# Shaping a minibinder against a fish crystallin domain

The target is a beta/gamma crystallin "Greek key" domain-containing protein from ray-finned fish (Actinopteri), and the binder is a 63-residue miniprotein.

Target sequence: MSKMGRIVFYEDKNFQGCRYECDSDCTDFHSYLSHCNSIRVESGAWVVYERPNYMGYQYVLTRGEYPEYLRWMGLNDRLSSCKMIHFSCGTQYKMQLYEKDDFAGQAFEAAEDCPSVLEKYRWREVYSCKVLDGWWVFYEHPNYRGRQYFLEKGEYRKPGDWGAVSPTVQSFRRFTE

Starting binder: MSEEEEEEEREDAKLLLRFFLILIEMMKEGEYRNFTPEDVLEMFEDYVKRLRAQREERREEEQ

The two are predicted to dock like this:
């Protein structure tokens, strides 16, 4: 039924050593694979997380081979959880960004990539967000640089709901298949 | 400066050199084939900033 994605994590570079395979979301594979130095994404697109329970640094991976962690621009060999991205047809990318927690304050609607939140909205921070459709990536710096956070359809009442400890969002873009 | 801090800096310097070489390789064969020298520099600078931020976070958590 859900044979839409497959990702394989390897202990050592160049797809060597112990391996752990996922075909669905995994909240914690650290006990099976404490170090990850290469990855094969055989199908689907995935978000991989530094810590269990979708916490820590996040990296979005598409189909392909990553023979060492520098290929996903990782900072170390720690990955402990992953989520499969479930694309659907007919996506109309749209989200609402809010000035304050819990969808309060001024709001803006976004439907396209934004390389500078400051230039377009005069904000440096986003405190809550509703993703109405599509898949989005927030970035802490302009031009899609800095720490990144993946968002799928849903409601995010505070920065912690998308994995951030800071409300800083200075660019964002759509994630497309 | 402690011996541990000096060792971490040397390891980070090696990592950064490796990253730069990987960027060059990706420009030849991969999705970054059309990158300009400025694009590569920006990616390198961004990686350096993220690495330093991660190291600072780890120090604070181990406090």

The site centers on the target's short Tyr69–Leu70–Arg71 helix and the Met73–Gly74–Leu75–Asn76 loop after it, flanked by Glu68, Tyr57 and a loop carrying His141, Arg145, Gly146 and Arg147. The binder's first helix lies against target residues 68–73, while its second runs across both loops.

Every structure and outcome here is a computational prediction, not a measurement. Each design mutates the current lead, initially the starting binder, and is compared with it.

## 1. L51M

Leu51, on the binder's second helix, rests against target Leu75. With methionine, predicted affinity falls sharply, and no reliable binding pose emerges. Branched leucine may fit here better than a longer, more flexible chain.

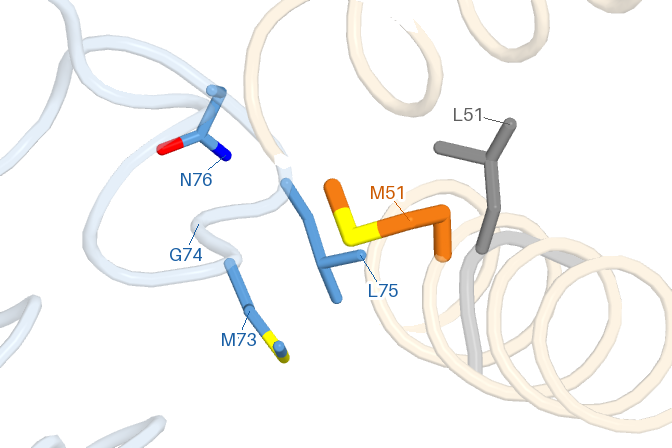
L51M overlaid on the lead's pose near target Met73–Asn76, with the old side chain gray, the new one orange and target residues blue. Each close-up shows one of several predicted models, with close polar atoms joined by dashes; the text goes by what most predictions agree on, which may be fewer bonds.

## 2. R55E

The binder's Arg55, one turn along, only grazes target Leu75. Reversing its charge is predicted to be strongly deleterious, leaving the binder's placement uncertain. So slight a contact does not explain the loss.

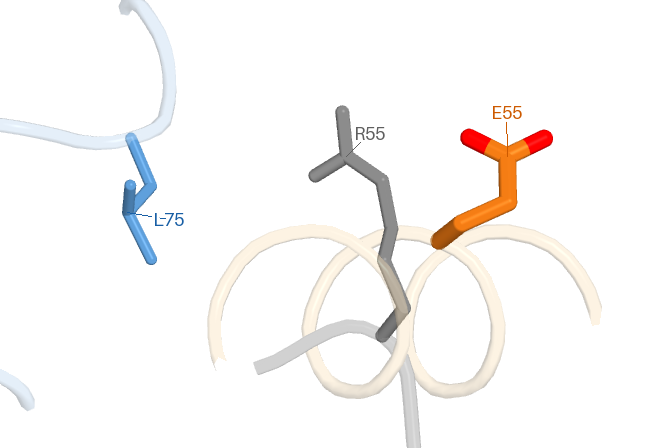
R55E beside target Leu75.

## 3. R50F

Binder Arg50 hydrogen-bonds to the backbone of target Met73 and lies against Leu75 and Gly146. The phenylalanine design underperforms badly in silico, with no dependable pose. A rigid ring probably cannot replace a flexible chain that reaches between loops and donates hydrogen bonds.

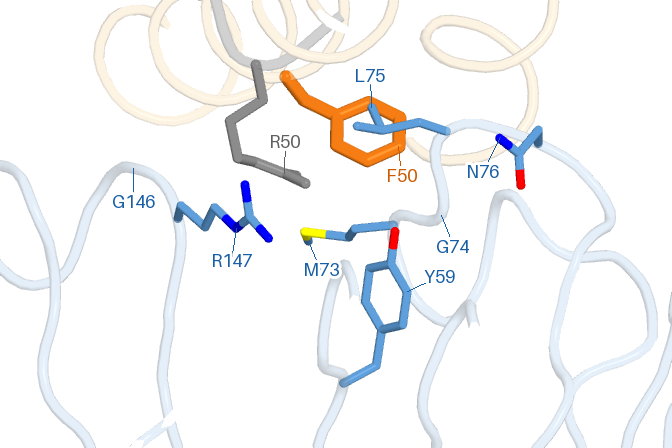
R50F overlaid on the lead's pose near target Met73, Leu75 and Gly146.

## 4. I22M/M26F/D46E

On the binder's first helix, Ile22 meets target Glu68 and Leu70, while Met26 has no consistent partner. On the second, Asp46 touches target Arg145 and hydrogen-bonds to the Gly146 backbone. This design is expected to be a much weaker binder and has no convincing pose. The longer or bulkier side chains may crowd the interface, but none can be singled out.

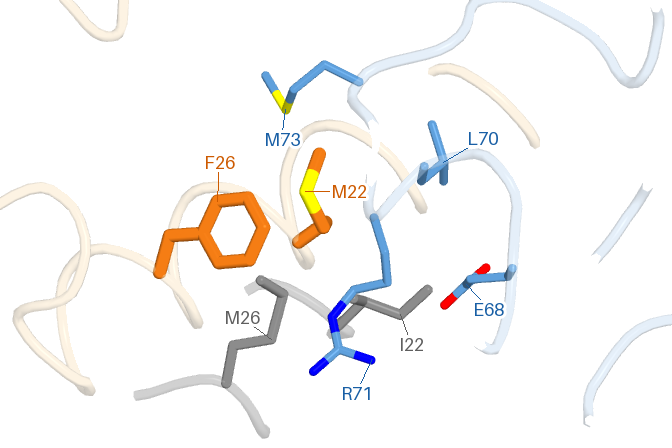
I22M and M26F near target Glu68, Leu70, Arg71 and Met73.

## 5. L15I/F19W/A53G

Binder Leu15 contacts target Tyr69 and Leu70, Phe19 covers Leu70 and Met73, and Ala53 brushes Tyr57. The combination is predicted to be neutral, so the lead stays. Ile15 only skims target Leu70, Trp19 keeps just Met73, and Gly53 has no regular contact. New links elsewhere, from binder Glu29 to target Arg71 and binder Gln54 to target Asn76, may compensate.

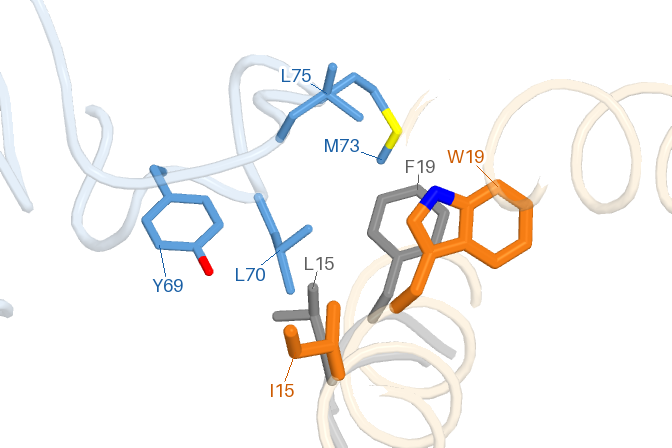
L15I and F19W near target Tyr69, Leu70 and Met73.

## 6. R50Y

Tyrosine replaces binder Arg50, which sits between target Leu75 and Gly146 and bonds to the Met73 backbone. Predicted affinity drops steeply, and the model cannot place the binder reliably. Adding a hydroxyl to the ring is evidently not enough, suggesting that arginine's shape or charge matters.

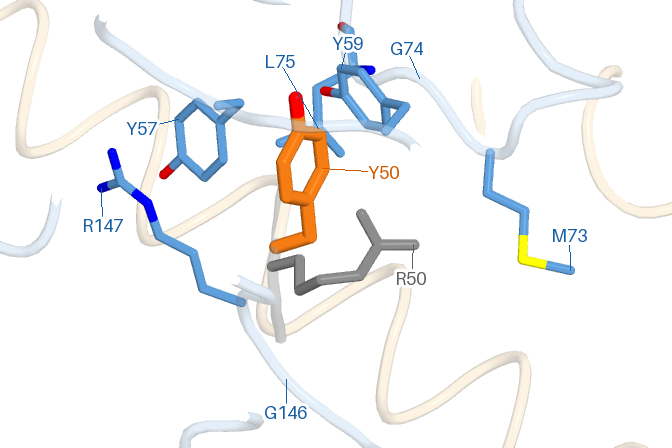
R50Y overlaid on the lead's pose near target Met73, Leu75 and Gly146.

## 7. F19I/A53D/R55E

Binder Phe19 covers target Leu70 and Met73, while Ala53 and Arg55 lightly touch target Tyr57 and Leu75, respectively. The trio is computed to be unfavorable, with no trustworthy pose. R55E is already costly alone, so this says little about the other two mutations.

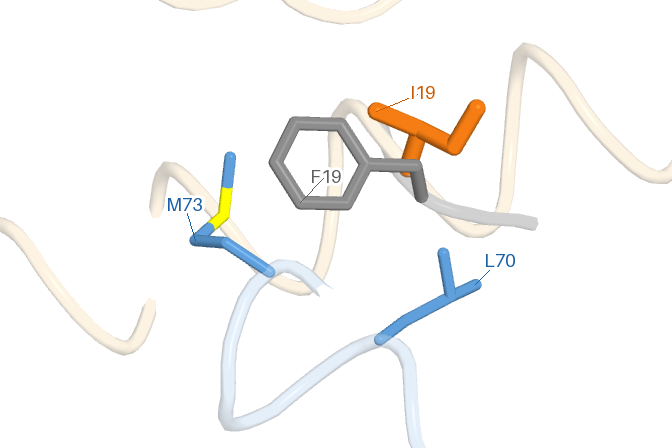
F19I beside target Leu70 and Met73.

## 8. D46P/R50I/R55A

Binder Asp46 and Arg50 hydrogen-bond to the target backbone at Gly146 and Met73, respectively, and Arg55 skims Leu75. The design underperforms heavily in silico and finds no clear pose. Neither proline nor isoleucine can make those side-chain bonds, and proline tends to break helices, though the individual effects are unresolved.

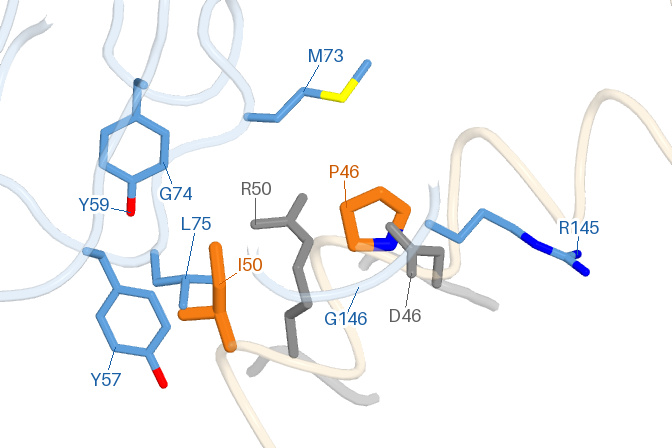
D46P and R50I overlaid on the lead's pose near target Met73, Arg145 and Gly146.

## 9. K49E

Lys49, on the binder's second helix, has no lasting target contact. Glutamate is predicted to be beneficial, and this design becomes the current lead. Glu49 makes only light contact with target His141, so the likely reason is electrostatic: an acid replaces a base near the loop bearing target Arg145 and Arg147.

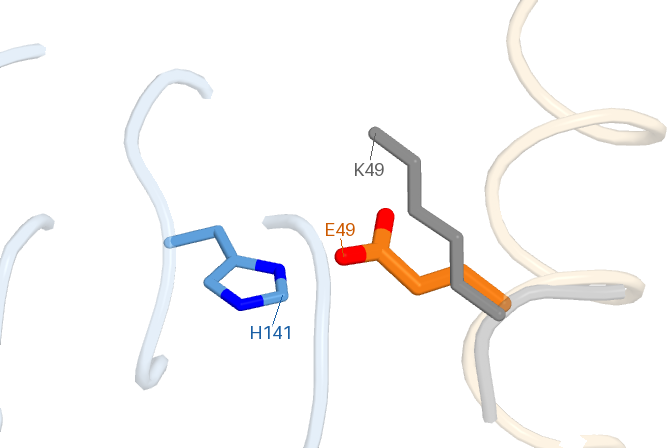
K49E beside target His141.

## 10. R18Y/F19W/E42V

Binder Arg18 forms a salt bridge with target Glu68 and touches Leu70, Phe19 spans Leu70 and Met73, and Glu42 leans on Arg145. Predicted affinity falls a long way. Tyr18 hydrogen-bonds to target Glu68 but offers no charge, Trp19 loses Leu70, and Val42 scarcely reaches Arg145. Since design 5 tolerates F19W, the charge changes are plausible suspects, though neither is isolated.

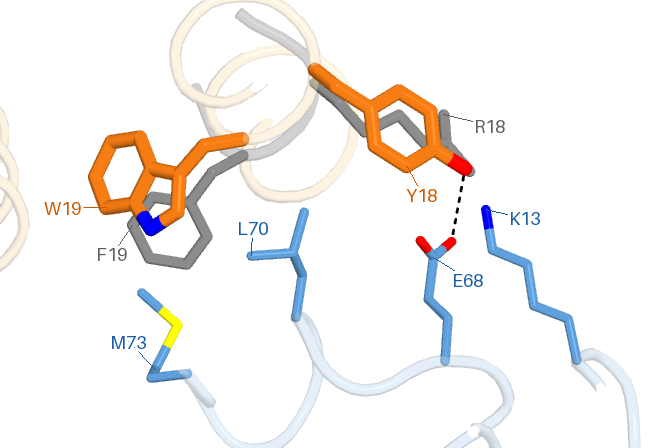
R18Y and F19W near target Lys13, Glu68, Leu70 and Met73.

## 11. Y47F

Binder Tyr47 nestles among target Leu70, Met73, Gly74 and Leu75, hydrogen-bonding to the Gly74 backbone. Removing its hydroxyl is computed to be unfavorable. Phe47 keeps target Leu70 and Leu75 but loses Met73 and Gly74. The hydroxyl probably anchors the ring to the loop.

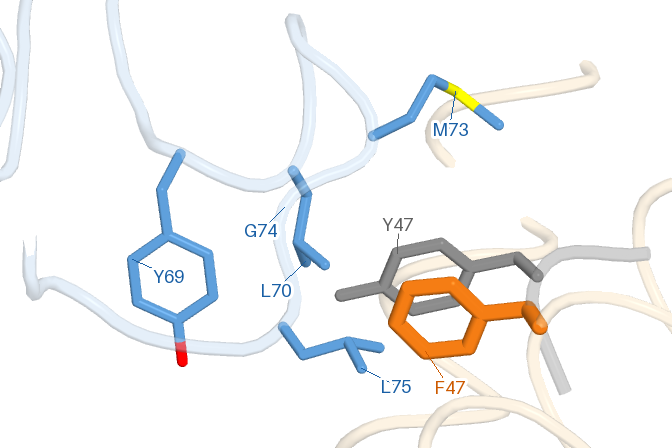
Y47F near target Leu70 and Met73–Leu75.

## 12. Q54Y

Gln54, on the binder's second helix, touches target Tyr57 and Leu75. The tyrosine design outperforms the current lead in silico and replaces it. Tyr54 keeps both contacts and also reaches target Asn76, hydrogen-bonding to it. A broad ring with a polar tip seems well suited to this partly hydrophobic, partly polar patch.

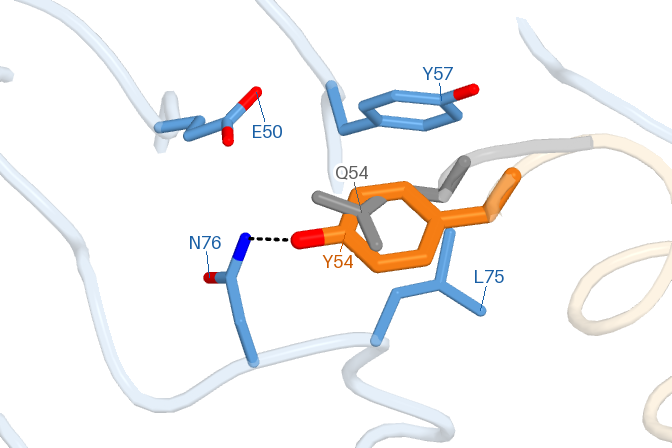
Q54Y near target Tyr57, Leu75 and Asn76.

## 13. F44Y/E49A/Y54A

Binder Phe44 makes no regular target contact. In the current lead, Glu49 hydrogen-bonds to target His141 and pairs with Arg145, while Tyr54 spans target Tyr57, Leu75 and Asn76. This design is expected to be a weaker binder. Tyr44 and Ala49 do not engage the target, and Ala54 retains only Tyr57. Trimming two helpful side chains probably accounts for the decline, in unknown proportions.

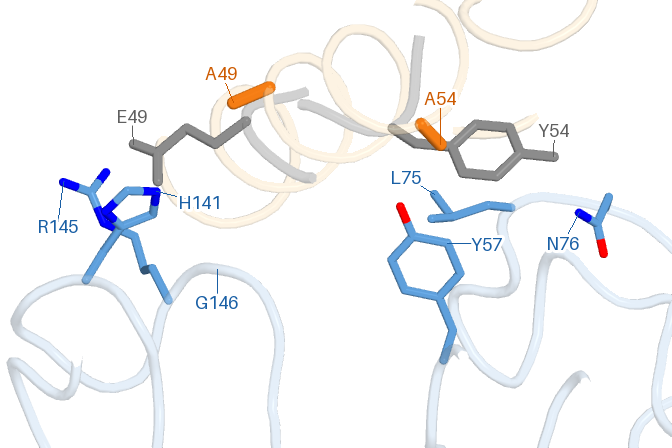
E49A and Y54A near target Tyr57, Leu75, Asn76, His141 and Arg145.

## 14. E42W

Glu42, early in the binder's second helix, now just brushes target Arg145. Predicted affinity is essentially unchanged with tryptophan, and the lead is kept. Trp42 lies against target Arg145 and bonds to it through its own backbone. Those contacts may merely offset the lost charge attraction.

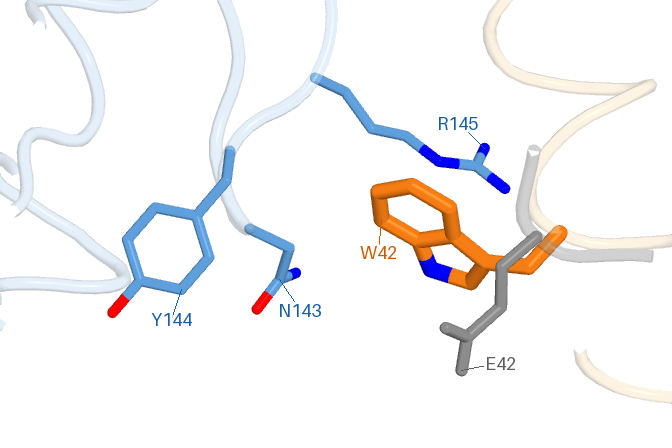
E42W beside target Asn143, Tyr144 and Arg145.

## 15. R18W

Binder Arg18 pairs with target Glu68 and touches Leu70, but also sits near the like-charged Lys13. Tryptophan is predicted to be strongly deleterious. It contacts target Lys13, Glu68, Tyr69 and Leu70 and hydrogen-bonds to Glu68, while binder Leu15 loses Leu70. As with Tyr18, a ring apparently cannot make up for the salt bridge, and its bulk may disturb neighbors.

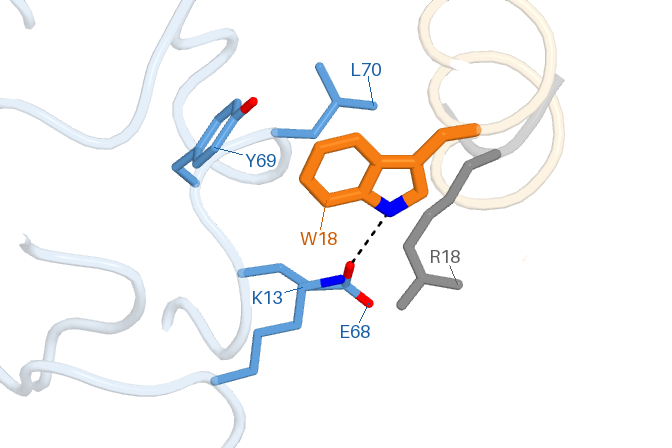
R18W near target Lys13, Glu68, Tyr69 and Leu70.

## 16. Y47F

This mutation returns in the newer lead, where binder Tyr47 touches target Leu70, Met73 and Leu75 and bonds to the Gly74 backbone. Predicted affinity falls again. This time Phe47 preserves those hydrophobic contacts, pointing more directly to the missing hydrogen bond.

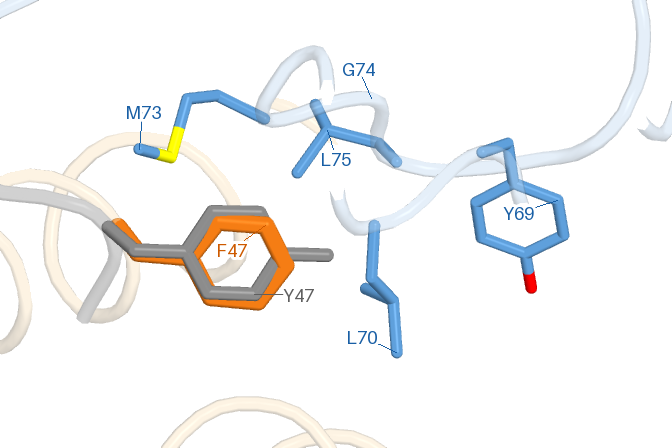
Y47F near target Leu70 and Met73–Leu75.

## 17. L15F

Binder Leu15 sits against target Tyr69 and Leu70. Phenylalanine underperforms in silico. It keeps only target Leu70, and binder Asp46 and Arg50 lose their packing with target Met73. With design 5 tolerating isoleucine despite reduced contact, the problem may be a bulky ring shifting the binder.

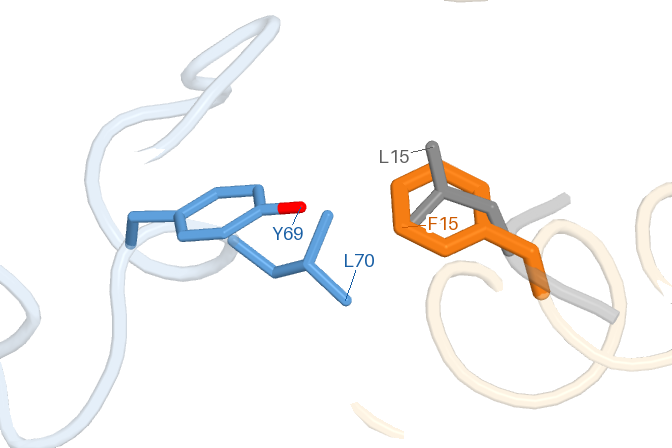
L15F beside target Tyr69 and Leu70.

## 18. M43W/D46E/Y54T

Binder Met43 grazes target Met73. Asp46 touches target Met73 and Arg145 and bonds to the Gly146 backbone, while Tyr54 covers Tyr57, Leu75 and Asn76. The set is computed to be highly unfavorable, with no credible pose. Added bulk at 43, a longer acid at 46 and the lost ring at 54 could each contribute.

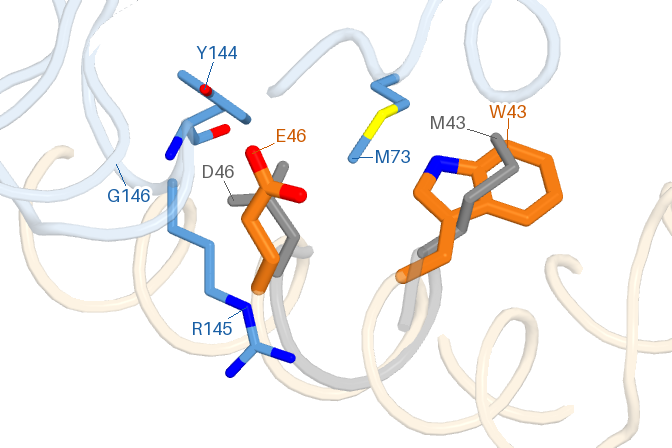
M43W and D46E overlaid on the lead's pose near target Met73, Arg145 and Gly146.

## 19. I22V/Y32L/E62A

Binder Ile22 contacts target Glu68, Leu70 and Arg71. Neither Tyr32, in the binder's loop, nor Glu62, near its end, has a steady partner. This design is expected to be a stronger binder and takes the lead. Val22 keeps the same contacts, Leu32 and Ala62 remain unengaged, and binder Glu29 and Glu31 gain salt bridges to target Arg71. A smaller residue 22 or an altered loop might let these acids approach, but no single mutation can be credited.

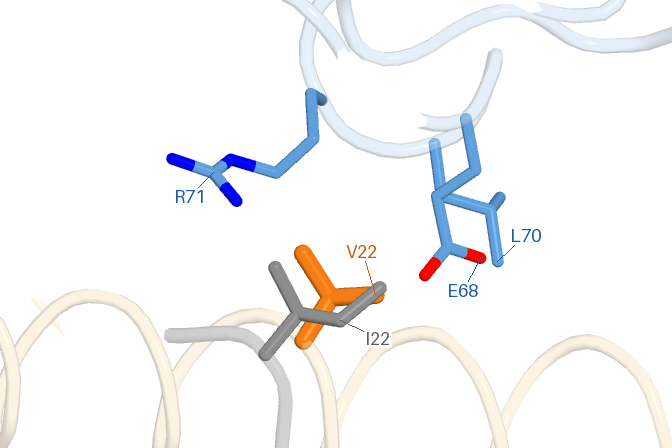
I22V near target Glu68, Leu70 and Arg71.

## What this target wants

Design 19 is the best overall, carrying I22V/Y32L/K49E/Q54Y/E62A. It is predicted to bind far more strongly than the starting design, with a confidently modelled interface.

Final binder: MSEEEEEEEREDAKLLLRFFLVLIEMMKEGELRNFTPEDVLEMFEDYVERLRAYREERREEAQ

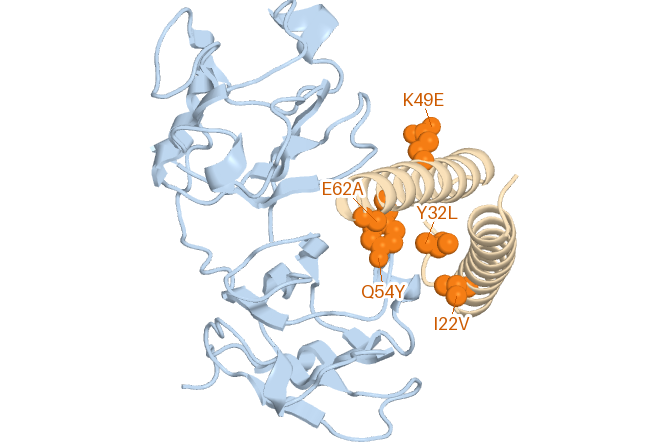
The final complex, with the target pale blue, the binder pale orange and side chains that differ from the start as orange spheres.

The predictions favor a closely fitted hydrophobic center over target Leu70, Met73 and Leu75. The binder supplies it with leucines at 15 and 51, an aromatic ring at 19 and a compact aliphatic side chain at 22. Tyrosines suit binder positions 47 and 54, where they combine packing with hydrogen bonds to the target's Gly74 backbone and Asn76. Binder Arg50 and Asp46 reach the target's Gly146 backbone in the final model, and every design that replaces either fares much worse, although Asp46 is never changed alone.

Around this center, the predictions favor complementary charge. Binder Arg18 faces target Glu68, and Glu49 faces target His141 and Arg145. The final model also pairs binder Glu29 and Glu31 with target Arg71, Glu45 with target Arg145, Glu57 with target Arg147, Arg58 with target Glu50, and Glu61 with target Arg51, though these pairs are not tested individually.

The predictions argue against aromatic rings at binder positions 15, 18 and 50, methionine at 51, glutamate at 55 and removal of the Tyr47 hydroxyl. Extra contact alone is not enough: tryptophan touches more of the target at both 18 and 42, yet is computed to be costly at the first and neutral at the second.